The target was a bacterial phosphohistidine phosphatase, an enzyme that removes phosphate from histidine.

Target sequence: MQDSQRQLTVRGQHEVNQMALWLQQHYAAFDWIWASPYTRTRQTAELMLAKQAPFSQLDIVPELVPDGDAAVFKSYLDARLADTPDARVLLVSHMPLVSFLVEAFSQPGQTPVFSTAQLACIDYRPERGGRLLERLSPQELALLSV

The starting design was a 67-residue minibinder: QPFSRAERRRLRRLLRKDGGNDDDNLIAVFDDPFFDVVEDDGSYTEEEMQALKKERLMQILRKRRRR

Computed backbone of the complex, before any changes:
């Protein structure tokens, strides 16, 4: 079976559900959920969408595959934000691209290593650039929920 | 039927449960729960998985610096 067709494991589904609930409780709803075409990232995005608002829209974006080009993707997202400047966007992708997406939307050299099912939140506007606000993993979330 | 900007803002406030992050523009980047270098079948610790992800990233960064 090709890696792009592998499904979320039971652990993966659990981690996604934990993070989806946390996002719903701590951040205003996203307008867009954009996901890599891989089976497991589509499954992730559907689980995320289930906790979002009625206006939230899921799209499959081929540029979000593991070997995608962060600069090309940033150009695409910036064009969409020009038309809808207040959009809040959730990107569902993979290492290594997610590290370069953080760099592209924050500052050069900021390429964090992601842990499994880790979230990075960036305050971003095309005209201003971006600032990495926080990163959170399911393991860290479990420690906070005590 | 599309939602207006005002309707989206109102729904965001109604659906938010706490006094968390206010209405900042946001891009959230989520790594899938599985890393494609090593199959996660529960036989690796989180530290081992992190080390494998770091090694993969460093390999790519080294390639970016070559000519």
């Amino acid at each position: 079976m090709q890696d792009s067709q592998r499904q979320l494991t039971v652990r993966g589904q659990h981690e996604v559900n934990q993070m989806a609930l946390w996002l719903q409780q701590h951040y205003a709803a996203f307008d867009w959920i954009w996901a890599s075409p891989y089976t497991r990232t589509r499954q992730t995005a559907e689980l995320m969408l289930a906790k979002q608002a009625p206006f939230s829209q899921l799209d499959i974006v081929p540029e979000l595959v593991p070997d995608g080009d962060a600069a090309v993707f940033k150009s695409y997202l910036d064009a969409r934000l020009a038309d809808t400047p207040d959009a809040r966007v959730l990107l569902v992708s993979h290492m290594p691209l997610v590290s370069f997406l953080v760099e592209a939307f924050s500052q050069p050299g900021q390429t964090p290593v992601f842990s499994t099912a880790q979230l990075a939140c960036i305050d971003y506007r095309p005209e201003r650039g971006g600032r990495l606000l926080e990163r959170l993993s399911p393991q860290e979330l479990a420690l906070l929920s005590v | 039927q599309p939602f207006s900007r005002a309707e989206r803002r109102r729904l965001r406030r109604l659906l938010r449960k706490d006094g968390g992050n206010d209405d900042d523009n946001l891009i959230a980047v989520f790594d899938d729960p599985f890393f494609d270098v090593v199959e996660d079948d529960g036989s690796y610790t989180e530290e081992e998985m992190q080390a494998l992800k770091k090694e993969r990233l460093m390999q790519i960064l080294r390639k970016r610096r070559r000519r």

The site centred on the target's strands around V89–V92 and A117–Y124, between which the binder laid a strand of its own. The binder's first helix lay near target F55 and D86, and its second near target P96 and F100. All structures and changes in binding described here were computed by a model, and none was measured. Every replacement was made in the binder, starting from the best design so far, called the parent sequence.

## Candidate 1: V29M and L61I

With V29M and L61I, the design ranked worse. In the parent sequence, strand residue V29 nestled against target V98, L101 and F114, while L61 in the second helix touched target F100. The candidate had no reliable predicted placement, so neither replacement could be singled out.

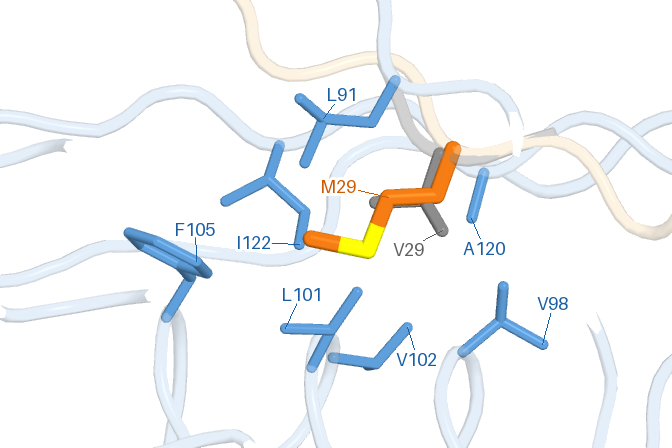
V29M near target V98 and L101, with the old side chain gray, the new one orange and target residues blue. Each close-up shows one of several predicted models, with close polar atoms joined by dashes; only those that persist from model to model count as bonds in the text.

## Candidate 2: R16S, N21D, L26Q and D31R

This set was expected to be a weaker binder, and its position on the target was uncertain. Loop residues R16 and N21 had lain near target Y27. On the strand, L26Q put a polar group against target Y27 and F30, and D31R reversed a charge that had hydrogen-bonded to the backbone of target M95. Either might have been costly.

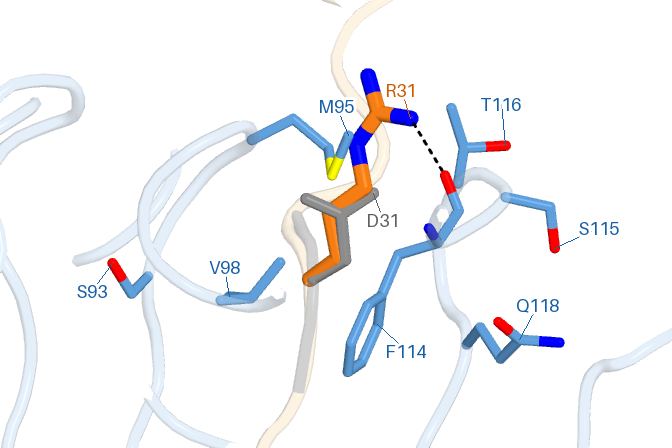
D31R near target M95, V98 and F114.

## Candidate 3: D32N and K53R

The modelled interface deteriorated with D32N and K53R. Binder D32, just past the strand, had formed a salt bridge with target R40, and helical K53 had hydrogen-bonded to the backbone of target F114. Losing the acid was a plausible cause, but no dependable structure emerged.

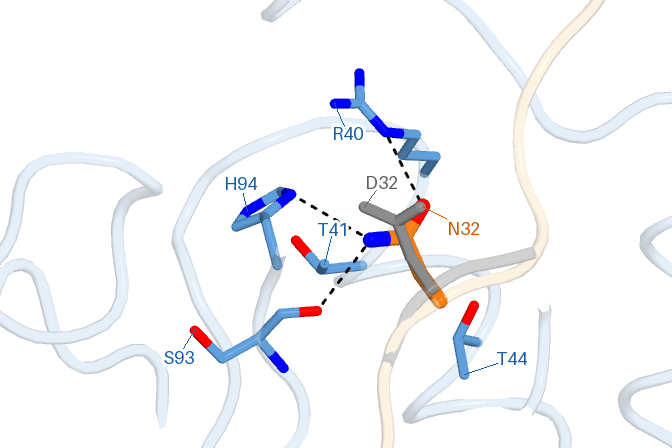
D32N near target R40 and H94.

## Candidate 4: L15I and L61Y

Combining L15I with L61Y gave a design that ranked worse. These leucines, one in each helix, had rested on target A53 and F100 respectively. The model could not place the candidate with confidence, leaving the cause open.

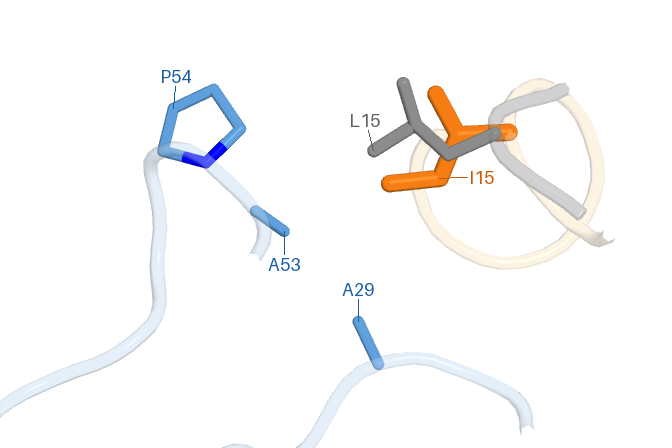
L15I near target A53 and P54.

## Candidate 5: L26Y

L26Y alone was expected to weaken binding. The leucine had fitted among target Y27, F30, R88 and C121. Tyrosine may have been too bulky there, although no trustworthy placement was available to confirm it.

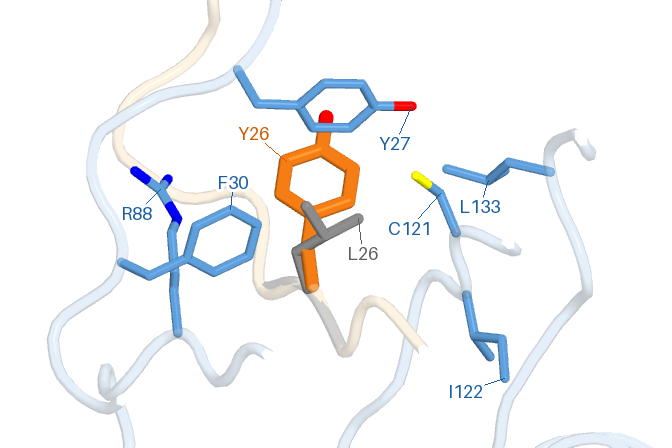
L26Y near target Y27, F30, R88 and C121.

## Candidate 6: L26I and I60A

The modelled interface improved with L26I and I60A, and this became the parent sequence. Binder I26 lost contact with target C121 but kept the other neighbours and the backbone bond to target V89. Binder A60 still touched target P96 and F100. Isoleucine favors strands and alanine favors helices, so either could have helped.

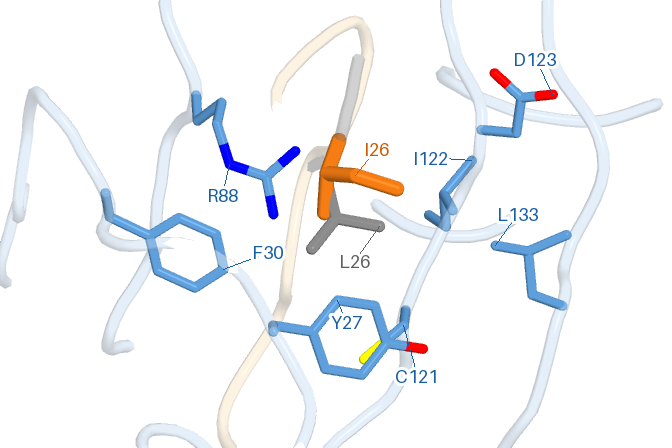
L26I near target Y27, F30 and R88.

## Candidate 7: L11V and N25L

The pairing of L11V and N25L ranked worse. In the first helix, V11 still reached target F55. At binder loop position 25, leucine preserved the backbone bond to target Y124 but lost asparagine's hydrogen bond to target R125, which may have contributed.

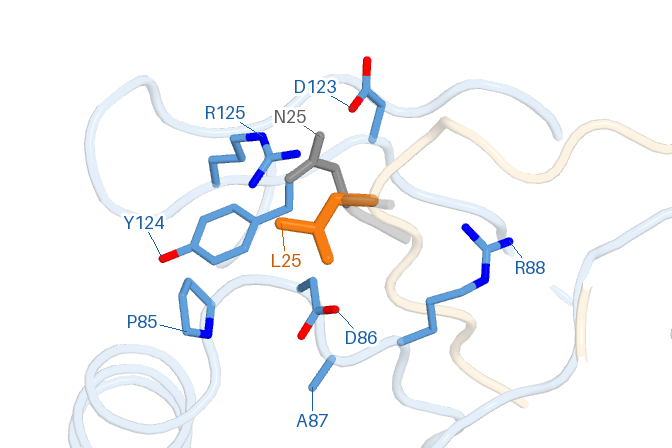
N25L near target Y124 and R125.

## Candidate 8: D32N

On its own, D32N was expected to give a weaker binder. Asparagine kept the hydrogen bond to target H94, but lost its packing there and the salt bridge to target R40. Because the two side chains are nearly the same shape, the negative charge probably mattered.

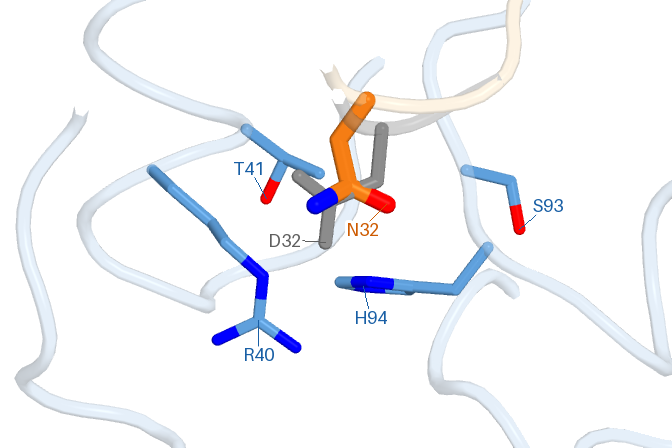
D32N beside target R40, T41 and H94.

## Candidate 9: F34K

F34K ranked better and was carried forward. The loop phenylalanine had leaned on target R6 and R40. Lysine instead lay along target R11 and E15, with backbone hydrogen bonds to target T9 and E15, while binder F35 picked up target R6 and L8. The resettled loop apparently outweighed the like charge of target R11.

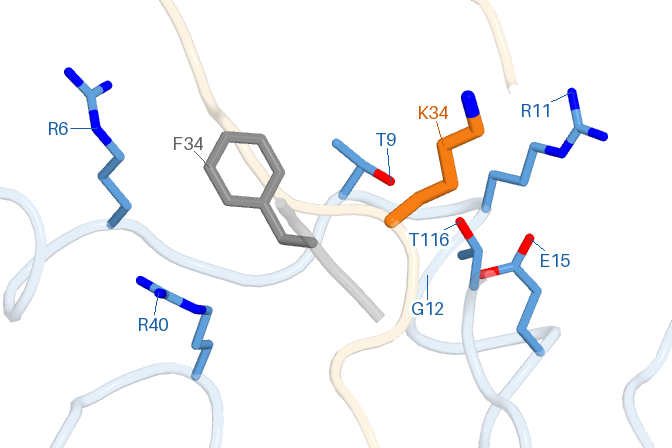
F34K near target T9, R11 and E15.

## Candidate 10: R5A and A28L

With R5A and A28L, the modelled interface deteriorated sharply. Shortening R5 in the first helix removed a salt bridge to target D86. On the strand, L28 kept its backbone bonds and added contacts with target L23 and C121. More contact did not mean a better fit, and crowding or the lost charge pair could have been responsible.

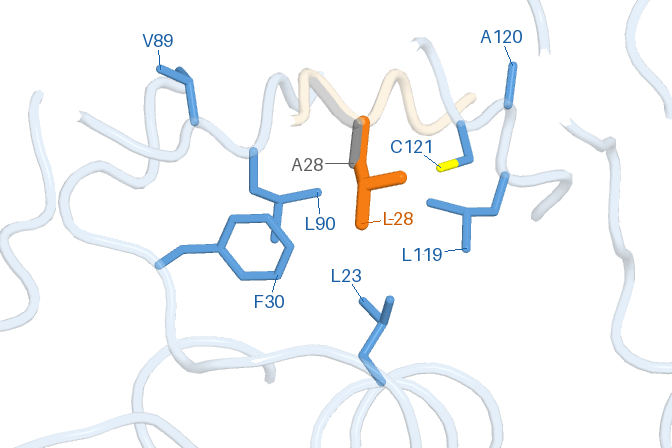
A28L near target L23, F30, L90 and C121.

## Candidate 11: F35Y

F35Y ranked about the same, so the parent sequence stayed. Either ring at this loop position rested on target R6, L8 and R40, and the added hydroxyl found no evident partner.

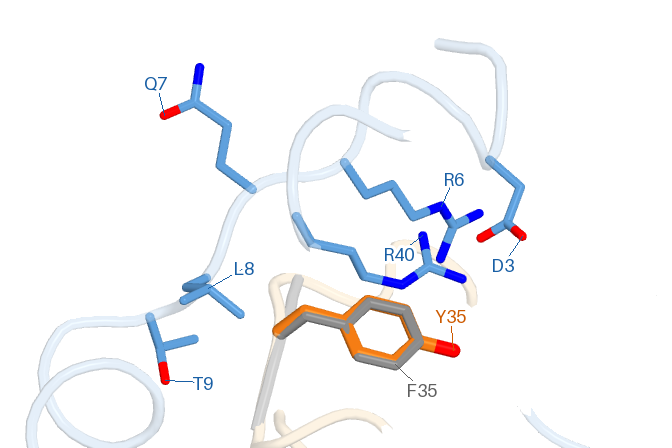
F35Y near target R6, L8 and R40.

## Candidate 12: A28L and R56E

A28L with R56E was expected to be a much weaker binder, and no convincing placement was found. Helical R56 had only grazed target P96, whereas binder A28 had sat against target F30 and L90. A second large setback involving A28L suggested limited room there, though it was never tested alone.

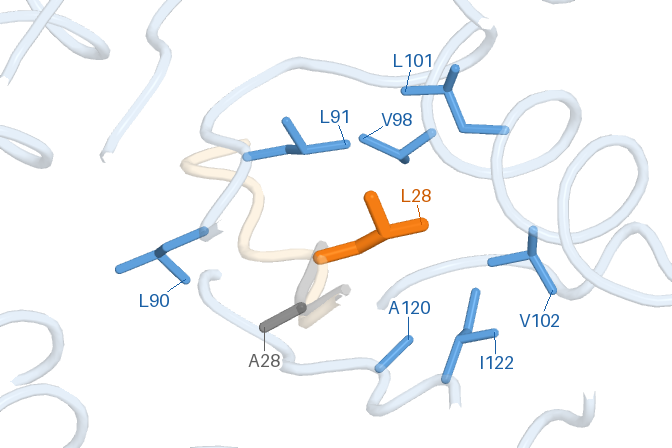
A28L near target L90 and L91.

## Candidate 13: F3Y, D36E, V38S and K53N

Together, F3Y, D36E, V38S and K53N ranked better and formed the next parent sequence. Binder Y3 retained target P54 and F55, and N53 retained the hydrogen bond to the backbone of target F114. In the loop, E36 kept its backbone bond to target Q7 but lost that to R6, and S38 made no lasting contact. Binder K34 gained a salt bridge with target E15, a possible benefit that could not be traced to one replacement.

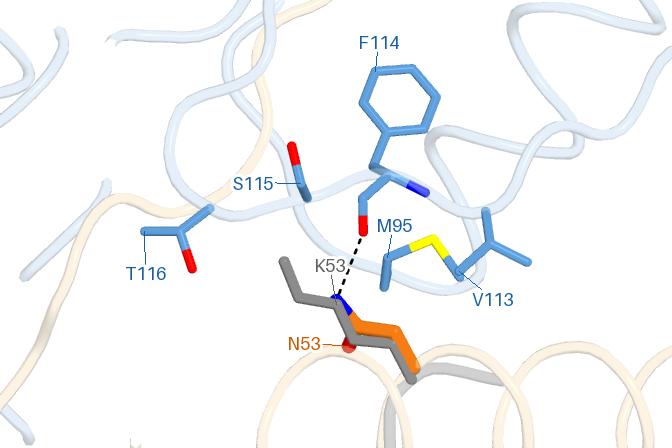
K53N near target M95 and F114.

## Candidate 14: F30I

The modelled interface was essentially unchanged in quality by F30I, which was not kept. This strand position gave up target M19, T44 and Q118, gained V92, and held its backbone bonds to L91 and S93. An aromatic ring seemed unnecessary.

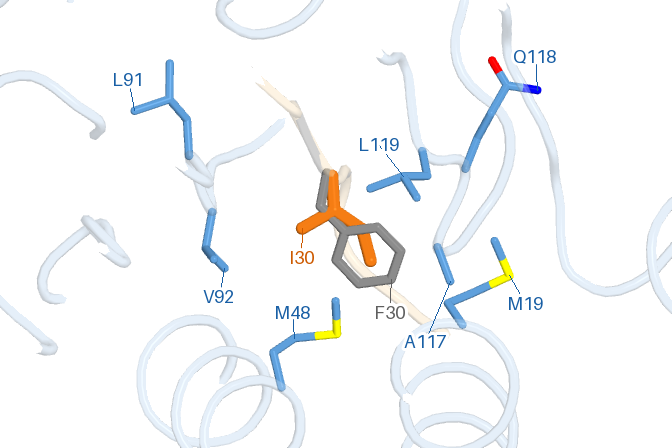
F30I near target M48, V92 and L119.

## Candidate 15: G20A and F30I

G20A with F30I was expected to be a stronger binder and became the parent sequence. The loop glycine had made no persistent contact, but alanine touched target H26 and Y27, and binder N21 gained a hydrogen bond to target R88. Binder I30 sat much as in the previous candidate, now also reaching target M19. Since F30I alone was neutral, G20A probably supplied the gain, perhaps by steadying the loop.

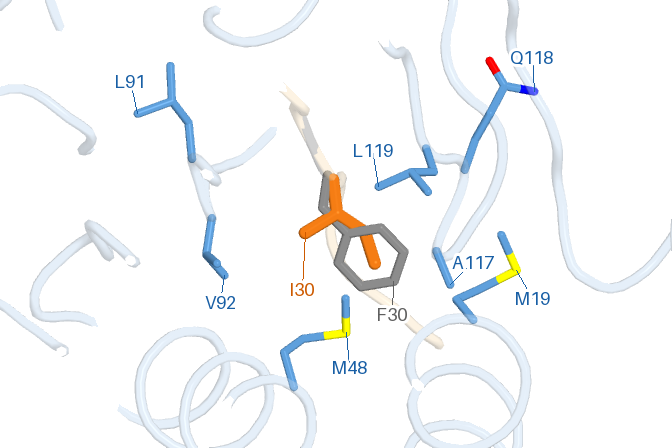
F30I among target M19, M48, V92 and L119.

## Candidate 16: R8L, R12M, L15V and D23N

These replacements ranked worse. Binder R8 and R12 had formed salt bridges with target D31 and covered F55, while binder L15 had touched target A53. None of their successors held a stable contact, and loop residue N23 lost the backbone bond to target R88. The first helix appeared to have lost its grip, plausibly because the charges were gone.

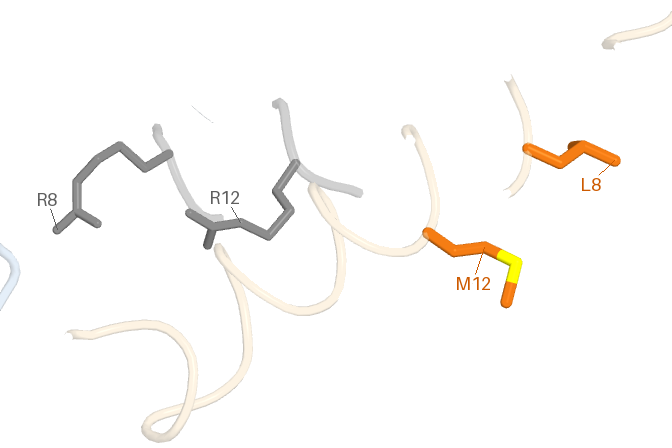
R12M and R8L, with the old binder overlaid on the new pose and no target residue close enough to draw.

## What the target wanted

Candidate 15 was the best overall. It ranked far better than the start, with a confidently predicted interface, and carried F3Y, G20A, L26I, F30I, F34K, D36E, V38S, K53N and I60A.

Final sequence: QPYSRAERRRLRRLLRKDGANDDDNIIAVIDDPKFEVSEDDGSYTEEEMQALNKERLMQALRKRRRR

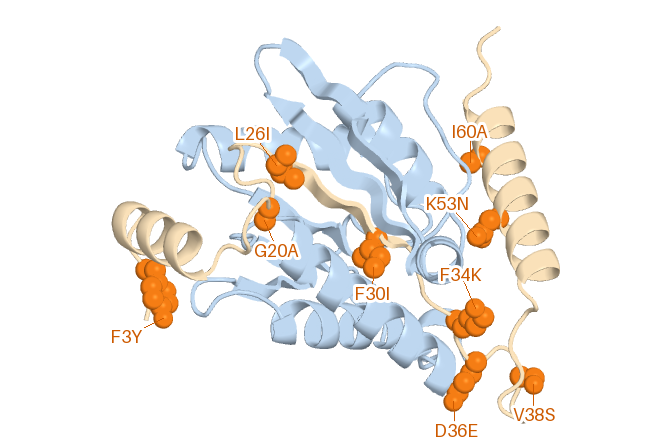
The final complex, with the target pale blue, the binder pale orange and side chains differing from the start as orange spheres.

The predictions favored a binder strand at positions 26–31, backbone-bonded to both target strands and bearing mostly compact hydrophobic side chains: isoleucine at 26 and 27, alanine at 28, valine at 29, and isoleucine or phenylalanine at 30. In the binder's loops, they favored alanine at 20, aspartate at 32 facing target R40, and lysine at 34 beside target E15, with either phenylalanine or tyrosine at 35. The best design also kept first-helix arginines facing target D31 and D86, and second-helix L57, A60 and L61 against target F100.

The clearest things to avoid were tyrosine at binder position 26 and neutralizing binder D32, each unfavorable on its own. Evidence from combined replacements also argued against enlarging binder A28 or stripping the first helix of its arginines.